# Redesigning an antibody Fv against a Rhizoctonia solani chromo domain-containing protein

The target was a chromo domain-containing protein from Rhizoctonia solani.

Target sequence: MGEEEYKVEQIIDAKQQQGKWFYLIKWKGYGPEDNSWEPEELLEHSQEEIKRFNQTRLKKACDSAKSL

Starting heavy (HC) and light (LC) chains, each numbered sequentially: VH: EVQLQQSGTVLARPGASVKMSCEASGYTFTKYYMHWVKQRPGQGLEWIGAIYPGKGTTSYIQKFKGKAKLTAVTSTTSVYMELSSLTNEDSAVYYCTLLPHAGRTDYWGQGTLVTVSA VL: EIVLTQSPVTLSVTPGDSVSLSCRASRDIMRNLHWFQQTSHESPRLLIKYASKLASGIPSRFSGSGSGTDFTLSINSVETEDFGMYFCQQSFSFPLTFGGGTKLEIK

This is the structural model for those sequences.
């Protein structure tokens, strides 16, 4: 209950659906079968994790383009 | 444990305003949206809007823009909803709620009954 | 706004019957659809989250299925405490919305 039920452990993936960003969330204390796609606008408490995930994704895309 | 305690029954006249409260405890108040839901007698549930107390960000469904106003007071971990220009259509039970996500179950206040009559 | 249409409006059944309730979304909401029960004059409670995940403490006779626009809540062998209102709710995008509800009543 309490704090553990509300915590994002990790953002695993991202996608756009109908022009909105969704993030695949691994929830602390739950297995991967409980991962869920959450819209960005409903993840106010995880904004720093979203920023970090997006920065990593942009770097990876840039590195892949260089190798071509 | 999470608890949402709502203010008591309101009797109001048409054209007046009412402000009701939802006092939250048992979790980090500023990290989660508080949602408000309307239910007229014998009717379904209507989502009104939500407030994120950490930033004061609000979202409302179109029907309630200009009708409902959500505010939050961090020092008392309380959310308030003000309904303006009351009519008979505003007579309902109003719930504050933490709606679920994968890592959390739902929590609901006990509801505030608003009765609007001449 | 995403419209959720529940059908039927009313189901009249005898305890022991198995039933299915429908919720259809006006557009693709992935699996971000939840089911609530409201019995008597109490606050609603969660039954199913994310289309098919049973909420904690909910009896296993409840189950959910679907994705995209078509969702189903199933109750295997209805019990007397199950009579009441059932609502679907989407968490795909603001504004959040509820379906109009299905009343499960004793025949």
């Amino acid at each position: 209950m309490g704090e553990e039920e509300y915590k994002v452990e990790q953002i695993i993936d991202a996608k756009q659906q109908q022009g909105k960003w969704f993030y695949l969330i691994k929830w602390k204390g739950y297995g991967p079968e409980d991962n869920s796609w959450e819209p960005e606008e409903l993840l106010e408490h995880s904004q720093e994790e979203i920023k970090r995930f997006n920065q990593t994704r942009l770097k990876k895309a840039c590195d892949s383009a260089k190798s071509l | 444990e999470v608890q949402l305690q709502q203010s008591g029954t309101v009797l109001a006249r048409p054209g007046a305003s009412v402000k009701m409260s939802c006092e939250a405890s048992g979790y980090t108040f500023t990290k989660y949206y508080m949602h408000w839901v309307k239910q007229r007698p014998g009717q379904g549930l209507e989502w009104i809007g939500a407030i994120y107390p950490g930033k004061g960000t609000t979202s409302y469904i179109q029907k309630f823009k200009g009708k409902a106003k959500l505010t939050a007071v961090t020092s008392t971990t309380s959310v308030y909803m003000e309904l303006s220009s009351l009519t008979n259509e505003d007579s309902a039970v109003y719930y504050c709620t933490l709606l679920p996500h994968a890592g959390r179950t739902d929590y609901w206040g006990q509801g505030t009954l608003v009765t609007v009559s001449a | 706004e995403i419209v959720l249409t529940q059908s039927p409006v009313t189901l009249s059944v005898t305890p022991g019957d198995s039933v299915s309730l429908s919720c259809r979304a006006s557009r693709d909401i992935m699996r971000n659809l939840h089911w609530f029960q409201q019995t008597s004059h109490e606050s609603p409670r969660l039954l199913i989250k994310y289309a098919s995940k049973l909420a904690s403490g909910i009896p296993s006779r409840f189950s959910g299925s679907g994705s995209g626009t078509d969702f189903t809540l199933s109750i295997n062998s209805v019990e007397t405490e199950d009579f009441g209102m059932y609502f679907c709710q989407q968490s795909f995008s603001f504004p959040l919305t509820f379906g109009g509800g299905t009343k499960l009543e004793i025949k």

All structures and outcomes were computed, and none was measured in an experiment.

## Round 1: HC G103Q/LC D28L

HC G103, in CDR-H3, only grazed target Y6, W27 and Y30. LC D28, in CDR-L1, hydrogen-bonded to target Q17 and, through its backbone, to Q18.

The variant's predicted binding underperformed that of the starting design, which remained the incumbent. No reliable pose emerged, so the contacts could not explain the decline.

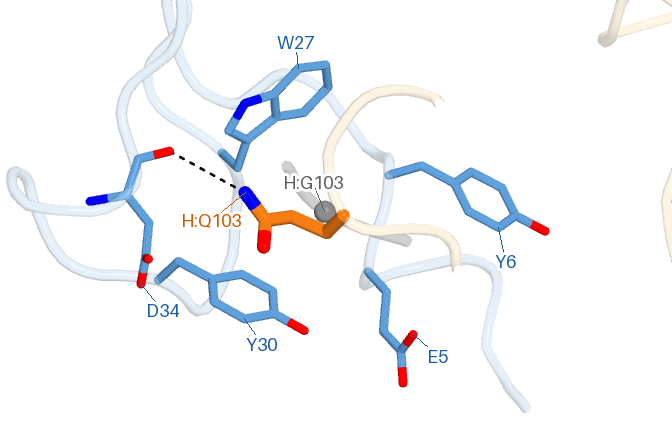
HC G103Q near target Y6, W27 and Y30, with the old side chain gray, the new one orange and target residues blue. Only one of the repeated predictions is pictured each time, with dashes for its possible hydrogen bonds; some don't hold up in repeat predictions, and the text doesn't count them.

## Round 2: HC G103W/LC D28G

These replacements again removed the glycine beside the target's aromatic residues and the aspartate bonded to target Q17.

For this pair, the model expected binding to rise, and it became the incumbent. HC W103 packed against target W27 and Y30, while LC G28 kept the backbone bond to Q18. HC T28 gained a bond to target E5, and HC Y32 lost its bond to Y6. Covering the aromatic patch plausibly helped, though neither replacement was tested alone.

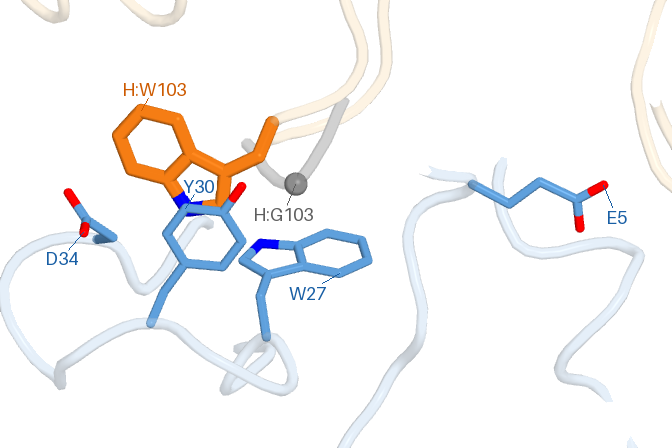
HC G103W beside target W27 and Y30.

## Round 3: HC Y32E/R104T

HC Y32, in CDR-H1, lay against target E5 and hydrogen-bonded to it. HC R104, in CDR-H3, bonded to the backbone of target E4.

The replacements seemed to diminish predicted affinity sharply and were dropped. The complex could not be modelled with confidence. Adding a negative charge and removing a positive one probably suited this acidic stretch of the target poorly.

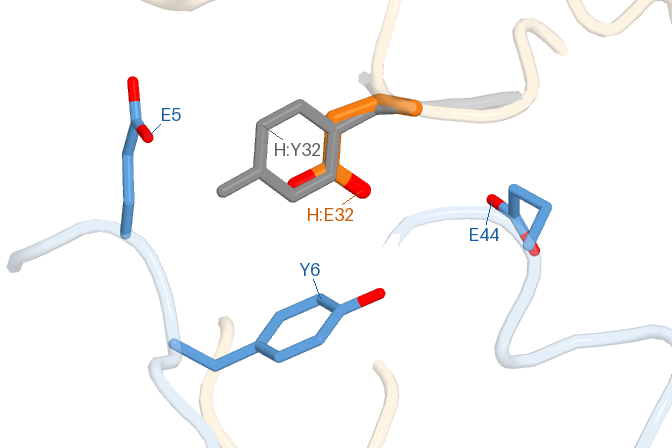
HC Y32E near target E5 and Y6, laid onto the earlier design's pose.

## Round 4: HC Y32W/H101L

HC Y32 contacted target E5, and HC H101, in CDR-H3, rested against target L42.

The variant's computed binding fell far short of the incumbent's, and it was discarded. With no dependable pose, the bulkier ring at 32 and the missing imidazole at 101 were both possible causes.

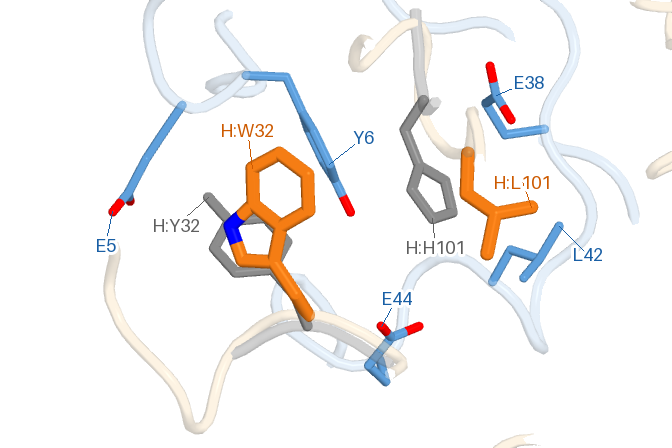
HC Y32W/H101L among target E5, Y6, E38 and L42, laid onto the earlier design's pose.

## Round 5: HC H101F

Here the histidine against target L42 was replaced alone.

For H101F, the model expected binding to fall steeply, so histidine stayed. The pose was again uncertain. Since phenylalanine is also aromatic, the site probably needed histidine's smaller size or its polar nitrogens.

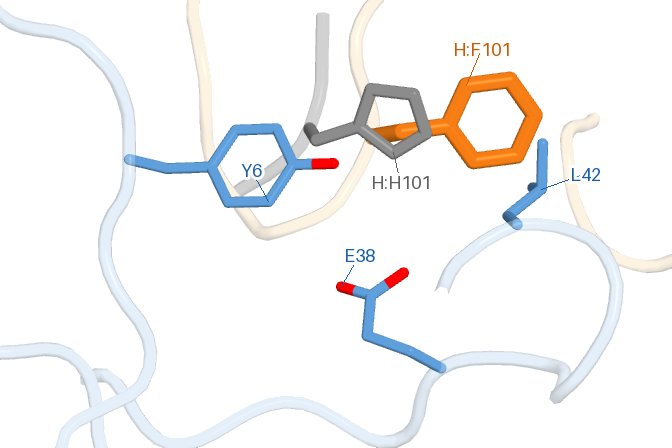
HC H101F near target Y6, E38 and L42, laid onto the earlier design's pose.

## Round 6: HC Y33N

HC Y33, in CDR-H1, packed against target L42 and E44.

Y33N seemed to diminish predicted affinity greatly and was rejected. No trustworthy pose was found, but a short amide likely could not cover the surface that the ring had.

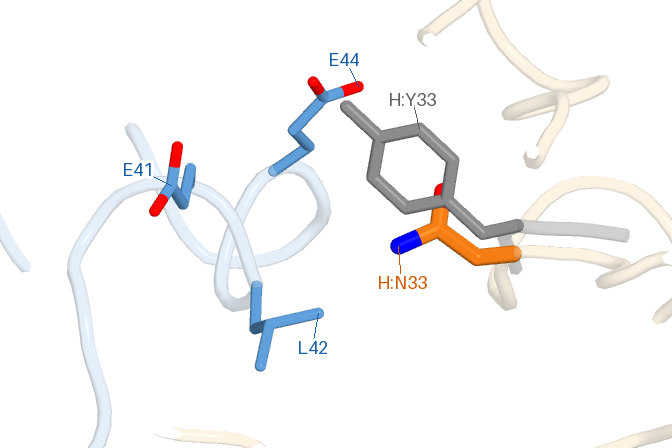
HC Y33N near target E41, L42 and E44.

## Round 7: HC W103P

HC W103 lay against target W27 and Y30.

The W103P variant's predicted binding outperformed the incumbent's, and proline was carried forward. It touched the same target residues, while HC H101 gained contact with target E38 and LC K53 lost a bond to the D34 backbone. A compact ring apparently sufficed for this patch and may also have stiffened CDR-H3.

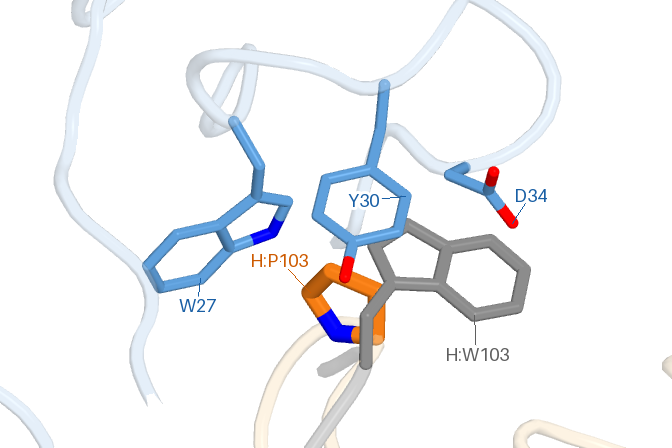
HC W103P beside target W27 and Y30.

## Round 8: HC P103L/LC S56G

HC P103 sat against target W27 and Y30, whereas LC S56, in CDR-L2, had no lasting contact with the target.

For this pair, the model expected binding to fall, and neither replacement was kept. HC L103 reached target D34 as well, and LC G56 stayed clear of the target. However, HC H101 lost contact with target Y6, and LC M30 with W37. Giving up proline may have let the interface shift, although S56G could have contributed.

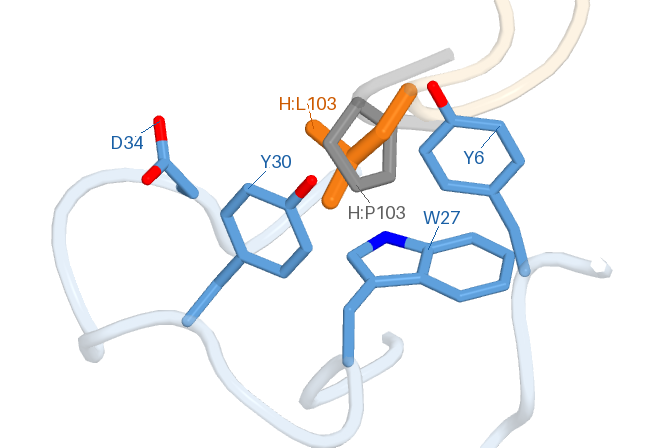
HC P103L among target Y6, W27, Y30 and D34.

## Round 9: HC T57K/A102G

HC T57, in CDR-H2, scarcely reached target E44. HC A102, in CDR-H3, packed against target Y6 and W27.

Together the replacements seemed to enhance predicted affinity, giving a new incumbent. HC K57 formed a salt bridge with target E44, while HC G102 only brushed the surface. HC K31 gained a salt bridge with target E5, and HC Y32 and H101 engaged H45, though HC Y33 lost its bonds to E41 and E44 and its contact with L42. Charge pairing and a resettled CDR-H3 could each have helped.

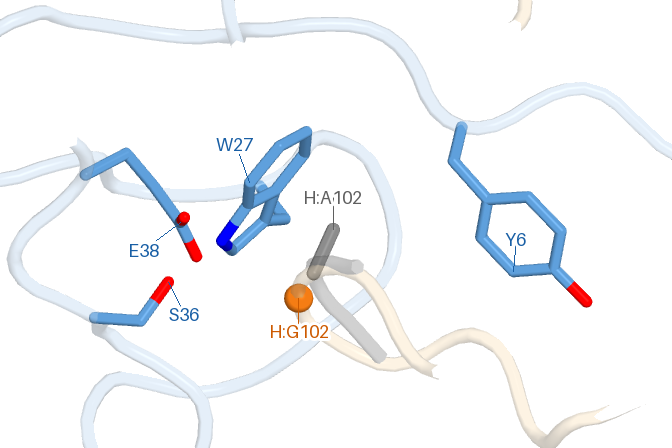
HC A102G near target Y6, W27, S36 and E38.

## Round 10: LC K53R

LC K53, in CDR-L2, bonded to the backbone of target E33 and lay against D34, forming a salt bridge with it.

The K53R variant's predicted binding paralleled the incumbent's, and lysine was retained. Arginine still lay against target D34 but traded the earlier polar contacts for a bond to the N35 backbone. Either long, positive side chain apparently suited this acidic spot.

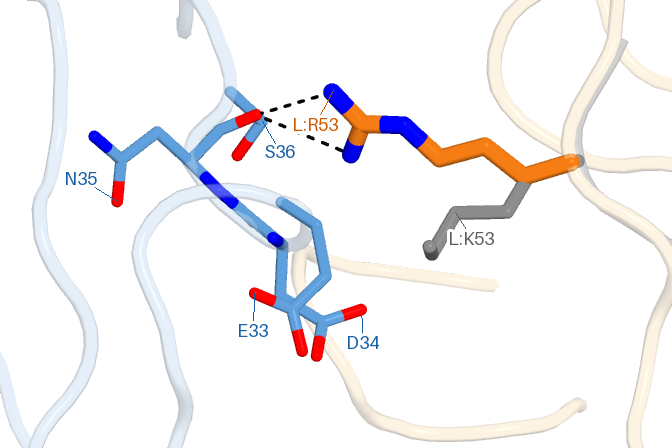
LC K53R beside target E33, D34 and N35.

## Round 11: LC G28R/S91R

LC G28 bonded to target Q18 through its backbone. LC S91, in CDR-L3, made only glancing contact with target P39 and L42.

For the double arginine variant, the model expected binding to fall, and the incumbent stood. LC R28 kept the backbone bond, and LC R91 formed a salt bridge with target E38 and packed against L42. Yet HC H101 lost its hold on L42, and HC Y52 its packing on H45. The new arginine at 91 may have displaced more valuable contacts than it supplied.

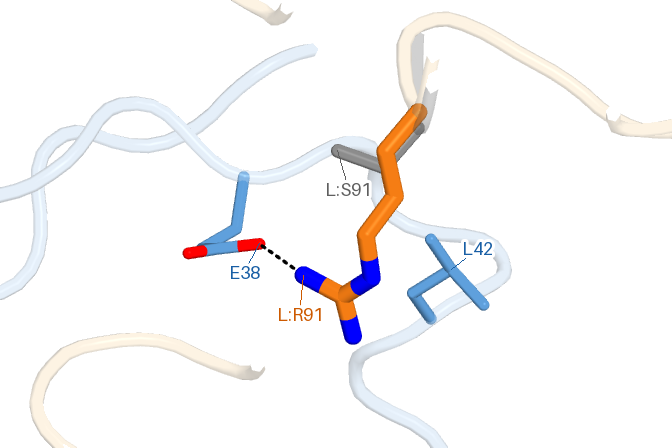
LC S91R beside target E38 and L42.

## Round 12: HC G26R/LC F92G

HC G26, in CDR-H1, shared a backbone hydrogen bond with target E4. LC F92, in CDR-L3, covered target Q17, Q18 and F22.

These replacements seemed to diminish predicted affinity and were set aside. HC R26 found no stable partner despite the nearby glutamates, and LC G92 hardly met the target. The bond from LC R27 to target Q18 and the salt bridge from HC K31 to E5 also vanished. Contacts gained elsewhere apparently did not compensate.

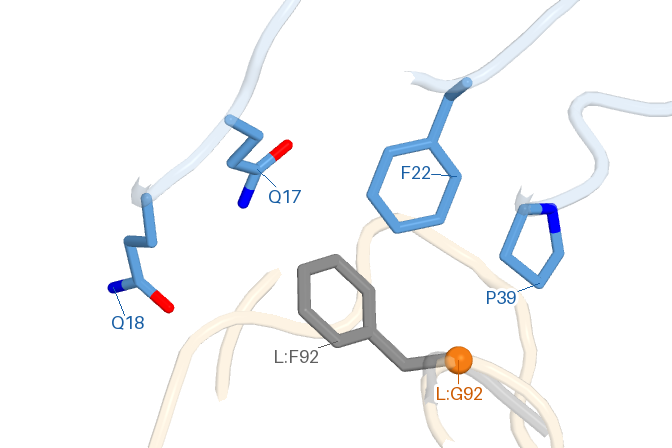
LC F92G near target Q17, Q18, F22 and P39.

## Round 13: HC Y33L/LC G28N

HC Y33 now packed against target E44, and the LC G28 backbone bonded to Q18.

The variant's computed binding underperformed the incumbent's, so it was not adopted. LC N28 preserved the backbone bond, but HC L33 only skimmed target L42, and HC Y32 and Y52 lost contacts with H45. As in round 6, the tyrosine ring looked hard to replace, though G28N might have shared the cost.

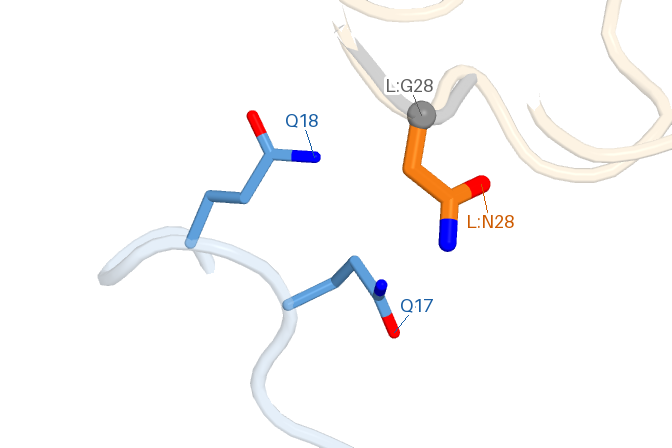
LC G28N beside target Q17 and Q18.

## Round 14: HC P103F

In the incumbent, HC P103 nestled against target Y6, W27 and Y30.

For P103F, the model expected binding to fall, and proline stayed. Phenylalanine touched target Y6 and Y30 but missed W27, and HC Y32 slipped off H45. Shape seemed to matter more here than aromatic character.

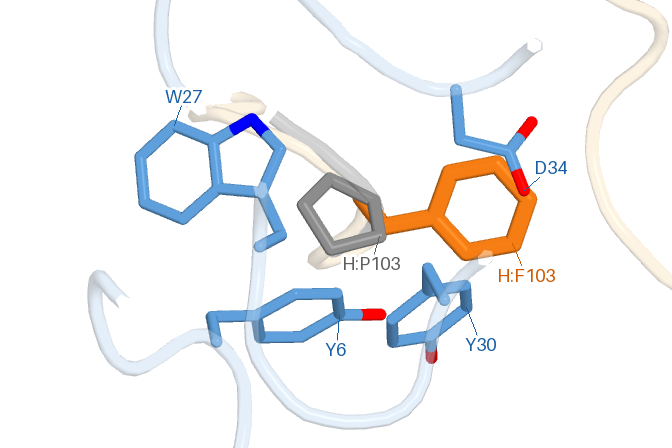
HC P103F among target Y6, W27 and Y30.

## Round 15: HC H101V/LC N32Y

HC H101 packed against target W27 and L42 and hydrogen-bonded to H45 and the L42 backbone. LC N32, in CDR-L1, bonded to the backbone of target W37.

The pair seemed to diminish predicted affinity severely and was abandoned. No credible pose resulted. Valine could not have made histidine's side-chain bonds, consistent with rounds 4 and 5, but the larger tyrosine may also have interfered.

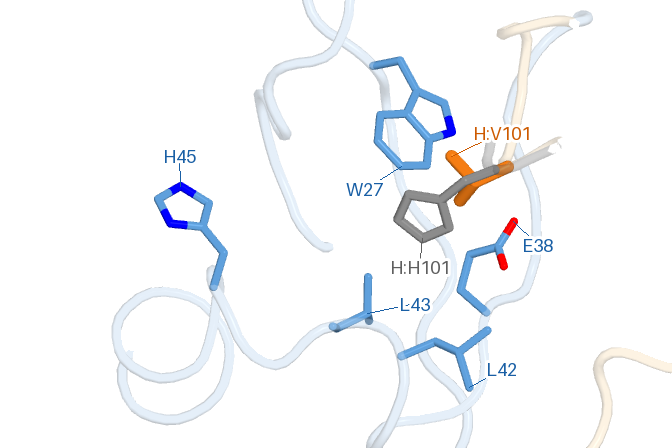
HC H101V near target W27, L42 and H45.

## Round 16: HC P103L/Y107E

HC P103 contacted target Y6, W27 and Y30, while HC Y107, also in CDR-H3, hydrogen-bonded to target E4.

The variant's predicted binding trailed the incumbent's, and it was not taken up. HC L103 exchanged contact with target Y6 for D34, HC E107 made no lasting contact, and the HC K31 salt bridge to E5 disappeared. Repulsion from target E4 and the loss of proline were both plausible causes.

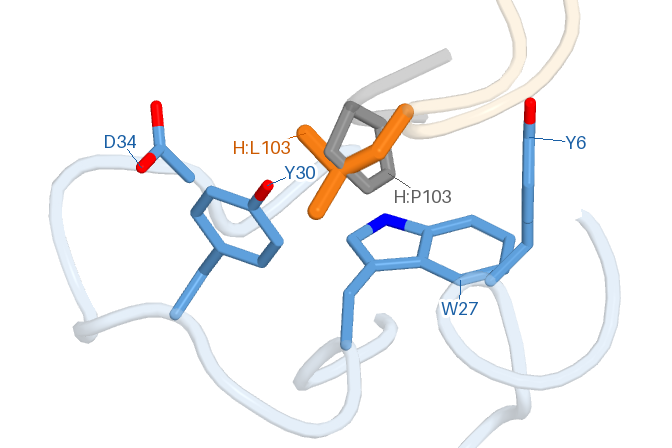
HC P103L among target Y6, W27, Y30 and D34.

## The final design

The round 9 design was the best overall, carrying HC T57K/A102G/G103P and LC D28G. Its interface was modelled confidently, and its predicted binding far exceeded that of the start.

Final sequences: VH: EVQLQQSGTVLARPGASVKMSCEASGYTFTKYYMHWVKQRPGQGLEWIGAIYPGKGKTSYIQKFKGKAKLTAVTSTTSVYMELSSLTNEDSAVYYCTLLPHGPRTDYWGQGTLVTVSA VL: EIVLTQSPVTLSVTPGDSVSLSCRASRGIMRNLHWFQQTSHESPRLLIKYASKLASGIPSRFSGSGSGTDFTLSINSVETEDFGMYFCQQSFSFPLTFGGGTKLEIK

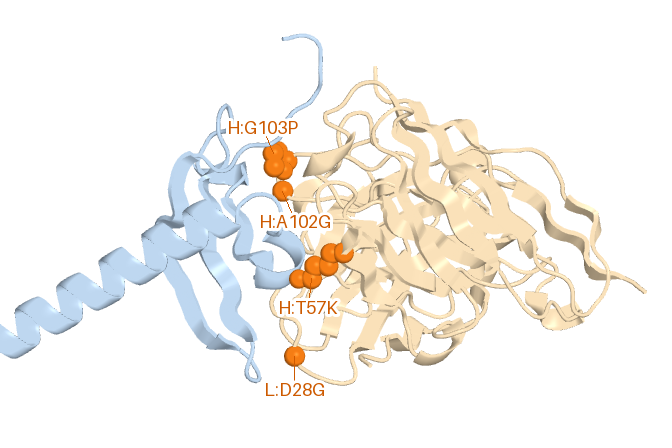
The whole final complex, with the target pale blue, the binder pale orange and side chains that differ from the start as orange spheres.

## What the predictions favored

The target's aromatic patch of Y6, W27 and Y30 favored a compact proline at HC 103, with glycine accepted beside it at 102. Histidine at HC 101 combined packing with hydrogen bonding near target L42 and H45, and every variant with a nonpolar residue there fared far worse.

The acidic surface favored well-placed positive side chains: HC K31 at target E5, HC K55 and K57 at E44, and lysine or arginine at LC 53 by D34. Aromatic rings carried much of the remaining interface, with HC Y32, Y33 and Y52 around target Y6, E44 and H45, LC Y50 at E38, LC F92 at F22 and LC F94 at E41 and L42. At LC 28, a backbone bond to target Q18 needed no side chain.

The predictions argued against shrinking HC Y33 or LC F92, placing acidic residues near target E4 and E5, and adding a salt bridge at the expense of HC H101's contacts, although much of that evidence came from paired replacements.